An arginine in a surface loop is the most distinctive residue of this site, offering a positive charge and several ways to hydrogen bond. It belongs to a DUF4267 domain-containing protein from Cutaneotrichosporon, our target for an antibody Fv. All structures and outcomes here come from computational prediction, and none has been measured.

Target: MSLPAMPWRPACIAVGLFYSMGVIGIVQPHTATHIFGDLRATKEESTFYTVVGARNLSLAATVLAFVYTGQQRALGTMMMCYTLMGVVDIGFLLTRPGYSPSKMAIHVVKGAVFPILGGKLLEWY

Starting antibody: VH: DVQLQESGPSLVKPSQTLSLTCSVTGDSLAIFFGSWIRKFPGNRLEYMGYVNLIGLTYYNPSLKSRISITRDTSKNQYYLDLNSVTTEDTATYYCANDDFDYWGQGTLVTVSA VL: DIVLTQSPATLSVTPGNSVSLSCRASQSVYDNLHWYQQKSHESPRLLIKYATELESGIPSRFSGSGSGTDFTLSINSVETEDFGMYFCQQMLGESVTFGGGTKLEIK

Backbone model:
Amino acid sequence: MSLPAMPWRPACIAVGLFYSMGVIGIVQPHTATHIFGDLRATKEESTFYTVVGARNLSLAATVLAFVYTGQQRALGTMMMCYTLMGVVDIGFLLTRPGYSPSKMAIHVVKGAVFPILGGKLLEWY
Amino acid sequence: DVQLQESGPSLVKPSQTLSLTCSVTGDSLAIFFGSWIRKFPGNRLEYMGYVNLIGLTYYNPSLKSRISITRDTSKNQYYLDLNSVTTEDTATYYCANDDFDYWGQGTLVTVSA
Amino acid sequence: DIVLTQSPATLSVTPGNSVSLSCRASQSVYDNLHWYQQKSHESPRLLIKYATELESGIPSRFSGSGSGTDFTLSINSVETEDFGMYFCQQMLGESVTFGGGTKLEIK
């Protein structure tokens, strides 16, 4: 079975696989909070990450579905919209004591992927 | 490198407000959380609270409504106001970042009539 | 409300000998336990972060171990410059607490 053609398909699949790590938020929310970079989060504060994990998994499923069905413009639009998530994630960590500079750098990189890849898929450049 | 310096009065009368300033210099000013810690005469350290990059605060519950921590990013300063002080508030006051790897020199504040 | 209990309160040692300082937390702080040294008239100095990580510029004779509730700071071959107060600290969440301290003094 061949997949529909799509520019930048390996990058789009990589995004989907990265956010498939949302399963950790559901099964080990305290661990997921620390992976996210809120290193001083308590167990009580971390219970919310079950909800975050579900949303990350939903994002992963949507990205991979659009890749497999070849819906290039829908995926590009989605990624442009999800730039907001990247901005808010960075802003959240800036409010938390003890954030990790290396985890912050990861958030900056993955937040930039959305507008860059989204613009490519929408053929803005 | 980050450098911190506390400033303010060394003597405060009971029932008055203790007000201190932490001045910050160095490369990490843009991401600096401001914390206040005090050391009582018996060598007991007490964390008082912080102000984050966007002005949100956390206060030690033991200090509740007596404490206010604010910042002025244009001056690279943050401030401690402790209301209604008593002689039990006599301590050496330190400012520090949120990872506590940079500390000010400390300033002794005595509360006496 | 996490209480850190340090023992002993005072530890007398002859320079050249090795010592261990204990810190016990009232509940798990995972590895979020840090060690500070404070000499007379000085600010606290970070020695060990996250239970085991030696801070840059700190001599290798200092080391930390432990996790959860029981933590140890070890000083191998104590030097005269090492005498002073030692504090443990946890920073889990927004809560920050310090131990009562251990005074390391010359025997």

Antibody residues are marked HC (heavy chain) or LC (light chain) and numbered sequentially along each chain; unmarked residues are the target's. Initially, LC Met91, LC Gly93 and HC Asp98 hold that arginine, Arg40, while other HC residues cover Leu94 through Tyr99. Each variant builds on the baseline, the best design so far.

We begin with HC p.Leu53Gln + p.Asp98Ile and LC p.Tyr30Phe + p.Leu92Asp. HC Leu53 touches Leu94, HC Asp98 meets Arg40, Pro97 and Gly98, LC Tyr30 lies against His30 and Lys43, and LC Leu92 grazes Arg40 through Thr42. The variant is predicted to bind more weakly, with no reliable pose. Losing the aspartate's hydrogen bond to Gly98 may contribute.

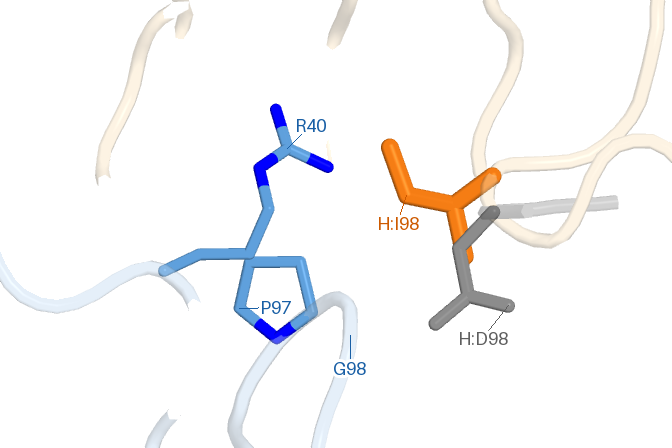
HC p.Asp98Ile near Arg40, Pro97 and Gly98, with the old side chain gray, the new orange and target residues blue. Here and below, any dashes link polar atoms that lie close in one sampled model; the discussion ignores those that don't recur across predictions.

HC p.Tyr50Glu and LC p.Tyr30Met replace the rings resting on Pro97 and on His30 and Lys43, respectively. Together they are predicted to be detrimental. The antibody finds no dependable placement, so neither mutation can be singled out.

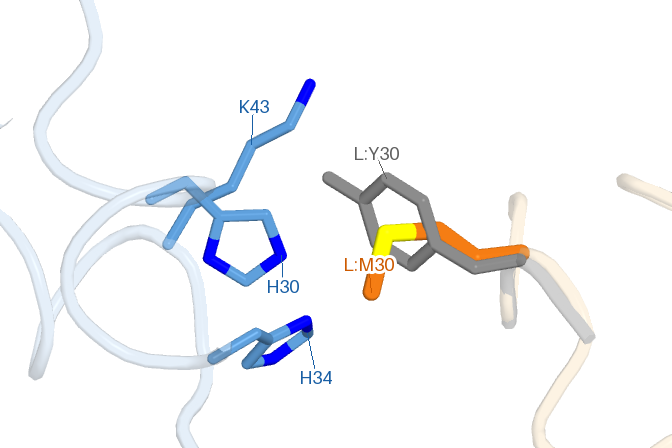
LC p.Tyr30Met near His30, His34 and Lys43, overlaid on the earlier pose.

Next come HC p.Phe33Leu + p.Ile54Val and LC p.Met91Leu + p.Leu92Ser. HC Phe33 spans Leu94 through Pro97, HC Ile54 touches Thr95, and the LC pair sits by Arg40. Modelled engagement wanes and the pose is uncertain, perhaps because smaller side chains cover less surface.

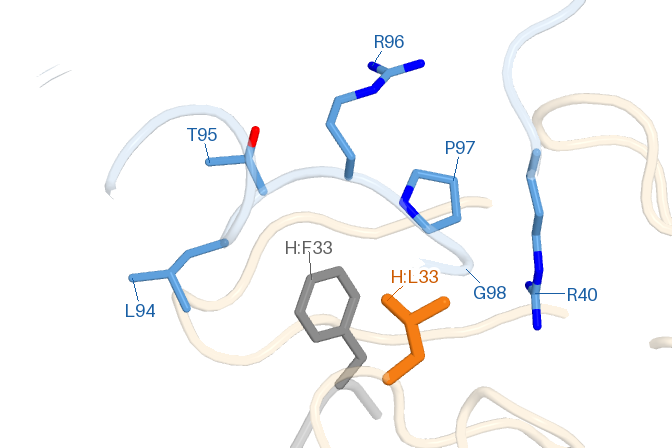
HC p.Phe33Leu with Arg40 and Leu94 through Gly98.

LC p.Tyr50Lys + p.Leu92Pro alters residues that only brush Leu39 and Arg40 through Thr42, respectively. The predicted outcome is a loss, without a trustworthy pose. Such faint contacts explain little, though proline could strain CDR-L3.

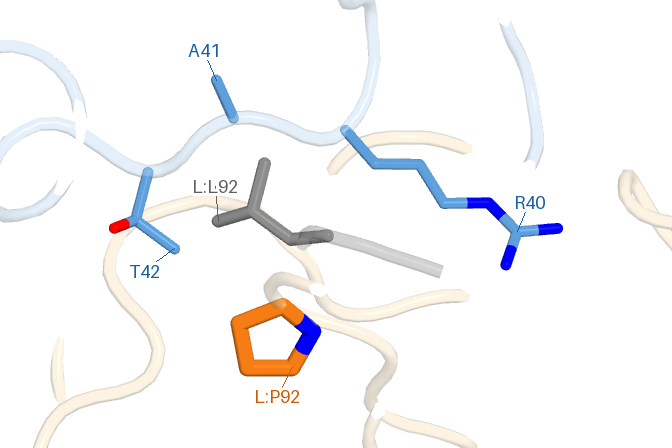
LC p.Leu92Pro beside Arg40, Ala41 and Thr42.

HC p.Phe33His and LC p.Tyr30Arg swap the ring over Leu94 through Pro97 and the ring beside His30 and Lys43. Against the baseline, expected binding is weaker and no clear pose emerges. Arginine may be unwelcome so near the positive Lys43.

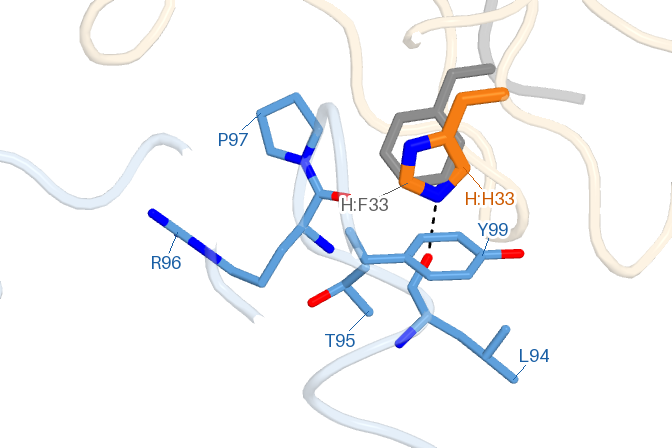
HC p.Phe33His with Leu94 through Pro97 and Tyr99.

LC p.Tyr30Met + p.Tyr50Phe changes the tyrosine against His30 and Lys43 and the one skimming Leu39. The pair is predicted to be beneficial and becomes the baseline. LC Met30 adds Thr42 to its neighbours, and LC Phe50 settles against His34 and Leu39, plausibly helped by shedding a polar hydroxyl. Hydrogen bonds form from LC Asp31 to His30, LC Asn32 to the Leu39 backbone and HC Asp98 to the Tyr99 backbone, while some HC packing on Leu94 and Thr95 disappears.

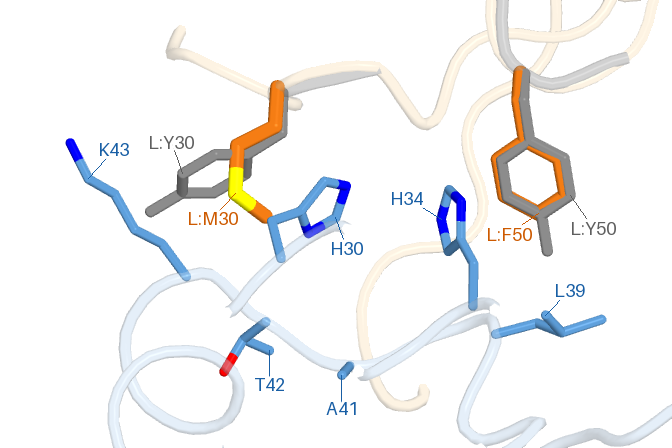
LC p.Tyr30Met + p.Tyr50Phe near His30, His34, Leu39 and Lys43, with the old binder overlaid on the new pose.

LC p.Met91Tyr + p.Leu92Ala replaces the methionine lying along Arg40 and its lightly touching neighbour. Predicted engagement falls sharply, leaving no credible pose. A rigid ring may fit poorly beside Arg40.

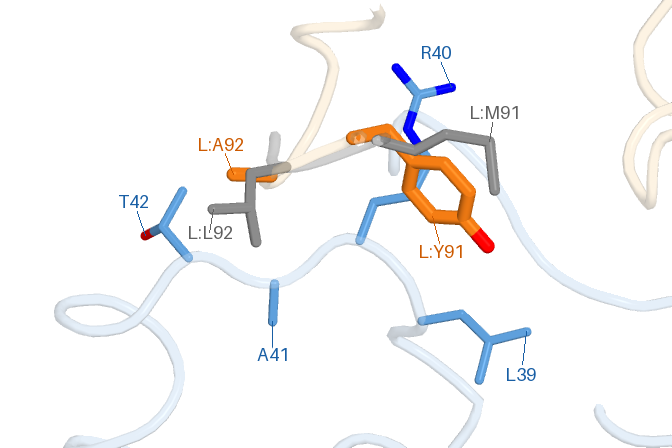
LC p.Met91Tyr + p.Leu92Ala near Leu39 through Thr42, overlaid on the earlier pose.

HC p.Asp98Leu and LC p.Leu92Arg change the residue bonded to the Tyr99 backbone and the one grazing Arg40 through Thr42. The computed result is a large loss, with the placement unresolved. Leucine's side chain cannot hydrogen bond, and the added arginine may repel Arg40.

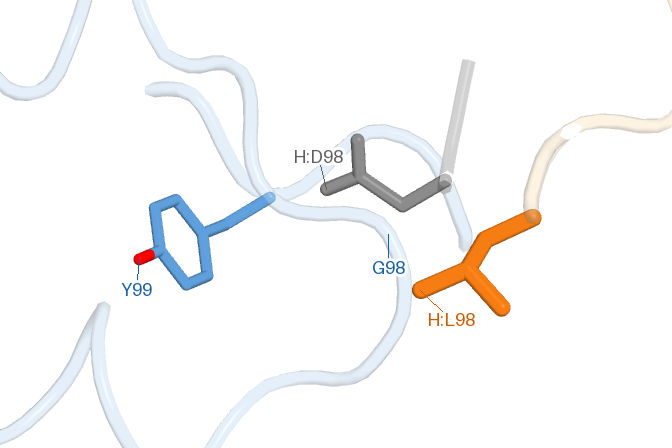
HC p.Asp98Leu beside Gly98 and Tyr99.

HC p.Tyr50Glu now returns alone, removing the ring on Pro97. This variant is predicted to bind tighter and is carried forward. The glutamate forms a salt bridge with Arg40, the likely source of the gain. HC Tyr58 picks up Pro97 and the Thr95 backbone, and HC Ile54 reaches Leu94. This design differs from the second variant only in having LC Phe50, which suggests that the glutamate's benefit depends on that ring.

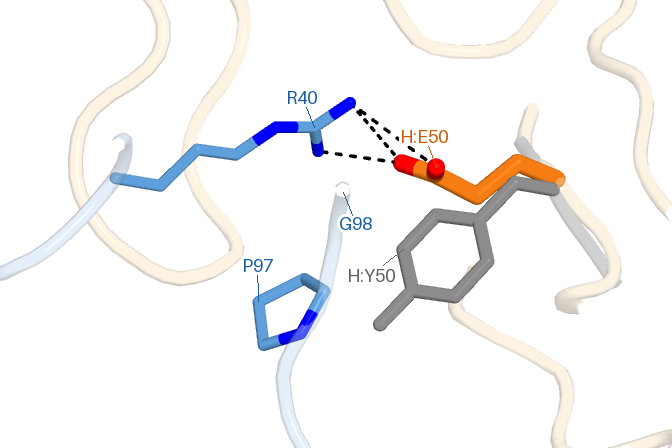
HC p.Tyr50Glu with Arg40, Pro97 and Gly98.

Then comes HC p.Phe33Asn + p.Tyr58His + p.Asp98Thr + p.Asp99Glu. HC Phe33 currently leans on Tyr99, HC Tyr58 meets Thr95 and Pro97, HC Asp98 bonds to Arg40 and Tyr99, and HC Asp99 has no stable partner. The set is predicted to help and becomes the baseline. HC Asn33 both touches and hydrogen bonds to Tyr99, HC His58 retains Pro97, HC Thr98 keeps the backbone bond to Arg40, and HC Glu99 skims Leu39, Ser100 and Pro101. HC Glu50 also bonds to the Gly98 backbone. Polar partners may suit this loop, but no single mutation can take the credit.

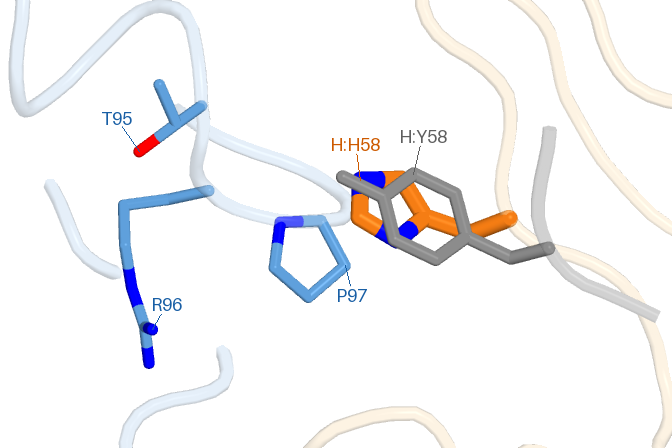
HC p.Tyr58His beside Thr95, Arg96 and Pro97.

HC p.Glu99Pro and LC p.Tyr50Phe's position are tested together, the latter as LC p.Phe50Trp; the glutamate has only those faint contacts, and the phenylalanine covers His34 and Leu39. Modelled engagement drops steeply. Tryptophan keeps both partners and proline has no steady one. Despite gains elsewhere, the HC Asn33 bond to Tyr99, the HC Thr98 bond to Arg40 and the LC Met30 contact with Lys43 vanish. Proline may distort CDR-H3, or the larger ring may shift the fit.

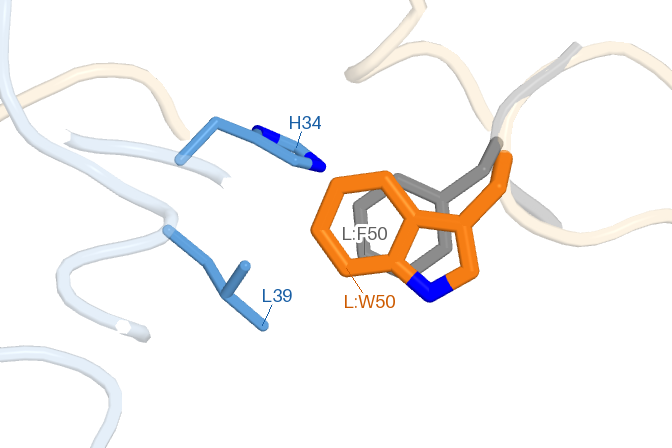
LC p.Phe50Trp with His34 and Leu39, with the old binder overlaid on the new pose.

HC p.Asn33Leu + p.Thr98Asn and LC p.Asn32Glu + p.Leu92Pro replace residues contacting Tyr99, Arg40, Leu39 and Thr42, respectively. The prediction is a major loss with no reliable pose, possibly because both asparagines' hydrogen bonds are sacrificed.

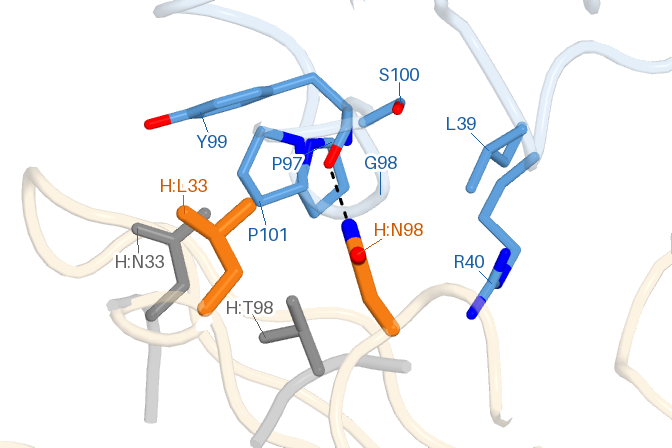
HC p.Asn33Leu + p.Thr98Asn near Leu39, Arg40 and Pro97 through Pro101.

Next are HC p.Ile31Thr and LC p.Met30Leu + p.Asn32Ala + p.Gly93Glu. HC Ile31 touches Pro101, LC Met30 spans His30, Thr42 and Lys43, LC Asn32 bonds to Leu39, and LC Gly93 pairs backbone to backbone with Arg40. Predicted binding is much weaker. The threonine scarcely reaches Pro101, the leucine loses Thr42, the alanine loses Leu39, and the glutamate trades Arg40 for Thr42. LC Asp31 also releases His30, so lost hydrogen bonds are a likely cause.

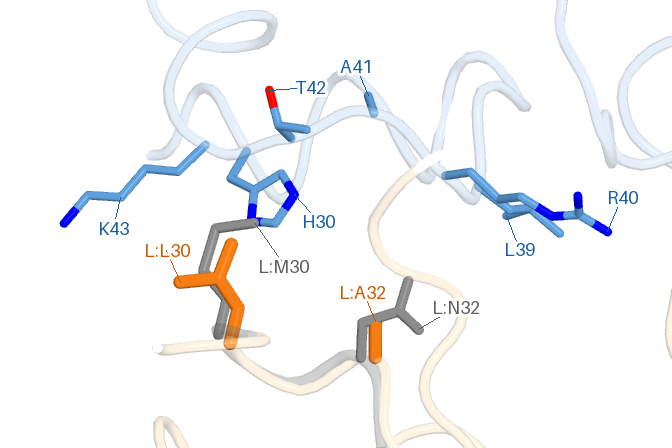
LC p.Met30Leu + p.Asn32Ala near His30 and Leu39 through Lys43.

HC p.Glu99Ser and LC p.Gly93Lys change the residue skimming Leu39, Ser100 and Pro101 and the glycine bonded to Arg40. They are predicted to be strongly detrimental, and the pose is uncertain. With either charge accompanying a loss at LC 93, a side chain there may obstruct the backbone's approach.

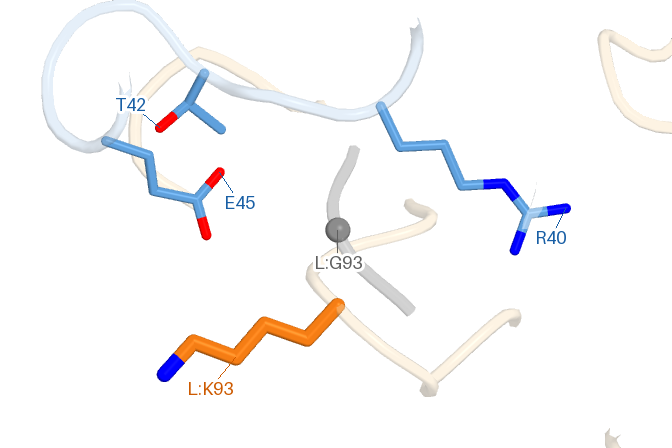
LC p.Gly93Lys with Arg40, Thr42 and Glu45.

HC p.Glu50Tyr + p.His58Tyr and LC p.Met30Tyr + p.Phe50Tyr restore the original tyrosines, replacing the partners of Arg40 and Gly98, of Pro97, and of the patch around His30, His34 and Leu39. Computed engagement declines greatly, without a settled pose. Losing the salt bridge probably contributes.

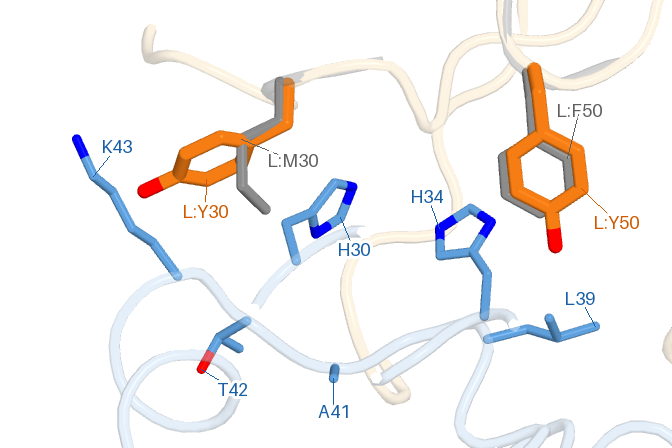
LC p.Met30Tyr + p.Phe50Tyr near His30, His34, Leu39 and Lys43, overlaid on the earlier pose.

HC p.Ile31Tyr enlarges the side chain resting on Pro101. The predicted outcome is essentially no change, and the baseline stays. Tyrosine only brushes Pro101, suggesting that this contact matters little.

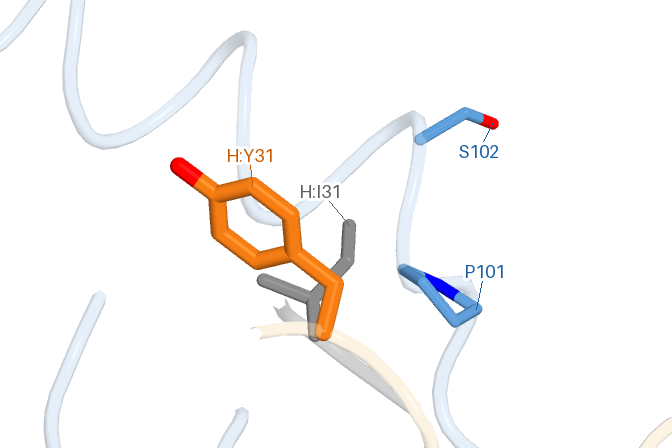
HC p.Ile31Tyr beside Pro101 and Ser102.

The best design carries HC p.Phe33Asn + p.Tyr50Glu + p.Tyr58His + p.Asp98Thr + p.Asp99Glu and LC p.Tyr30Met + p.Tyr50Phe. It is predicted to bind far better than the start, with a confidently modelled interface.

Final antibody: VH: DVQLQESGPSLVKPSQTLSLTCSVTGDSLAIFNGSWIRKFPGNRLEYMGEVNLIGLTHYNPSLKSRISITRDTSKNQYYLDLNSVTTEDTATYYCANTEFDYWGQGTLVTVSA VL: DIVLTQSPATLSVTPGNSVSLSCRASQSVMDNLHWYQQKSHESPRLLIKFATELESGIPSRFSGSGSGTDFTLSINSVETEDFGMYFCQQMLGESVTFGGGTKLEIK

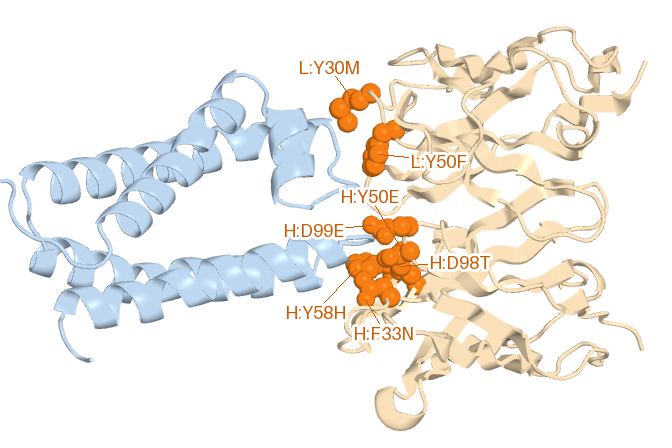
The final complex, with the target pale blue, the binder pale orange and side chains that differ from the start as orange spheres.

The predictions favor surrounding Arg40 with an acidic side chain at HC 50, backbone hydrogen bonds from HC Thr98 and LC Gly93, and packing from LC Met91. They favor phenylalanine at LC 50 against His34 and Leu39, flexible methionine at LC 30 across His30, Thr42 and Lys43, and small polar residues at LC 31, LC 32 and HC 33 to bond with His30, Leu39 and Tyr99. HC Ile54, HC Leu56 and HC His58 cover Leu94, Thr95 and Pro97, while HC 31 tolerates a larger ring.

They disfavor prolines in either CDR3, positive charges near Arg40 or Lys43, greasy side chains at HC 98, and replacing LC Leu92 or LC Gly93. Those mutations always came with others, so each warning is provisional.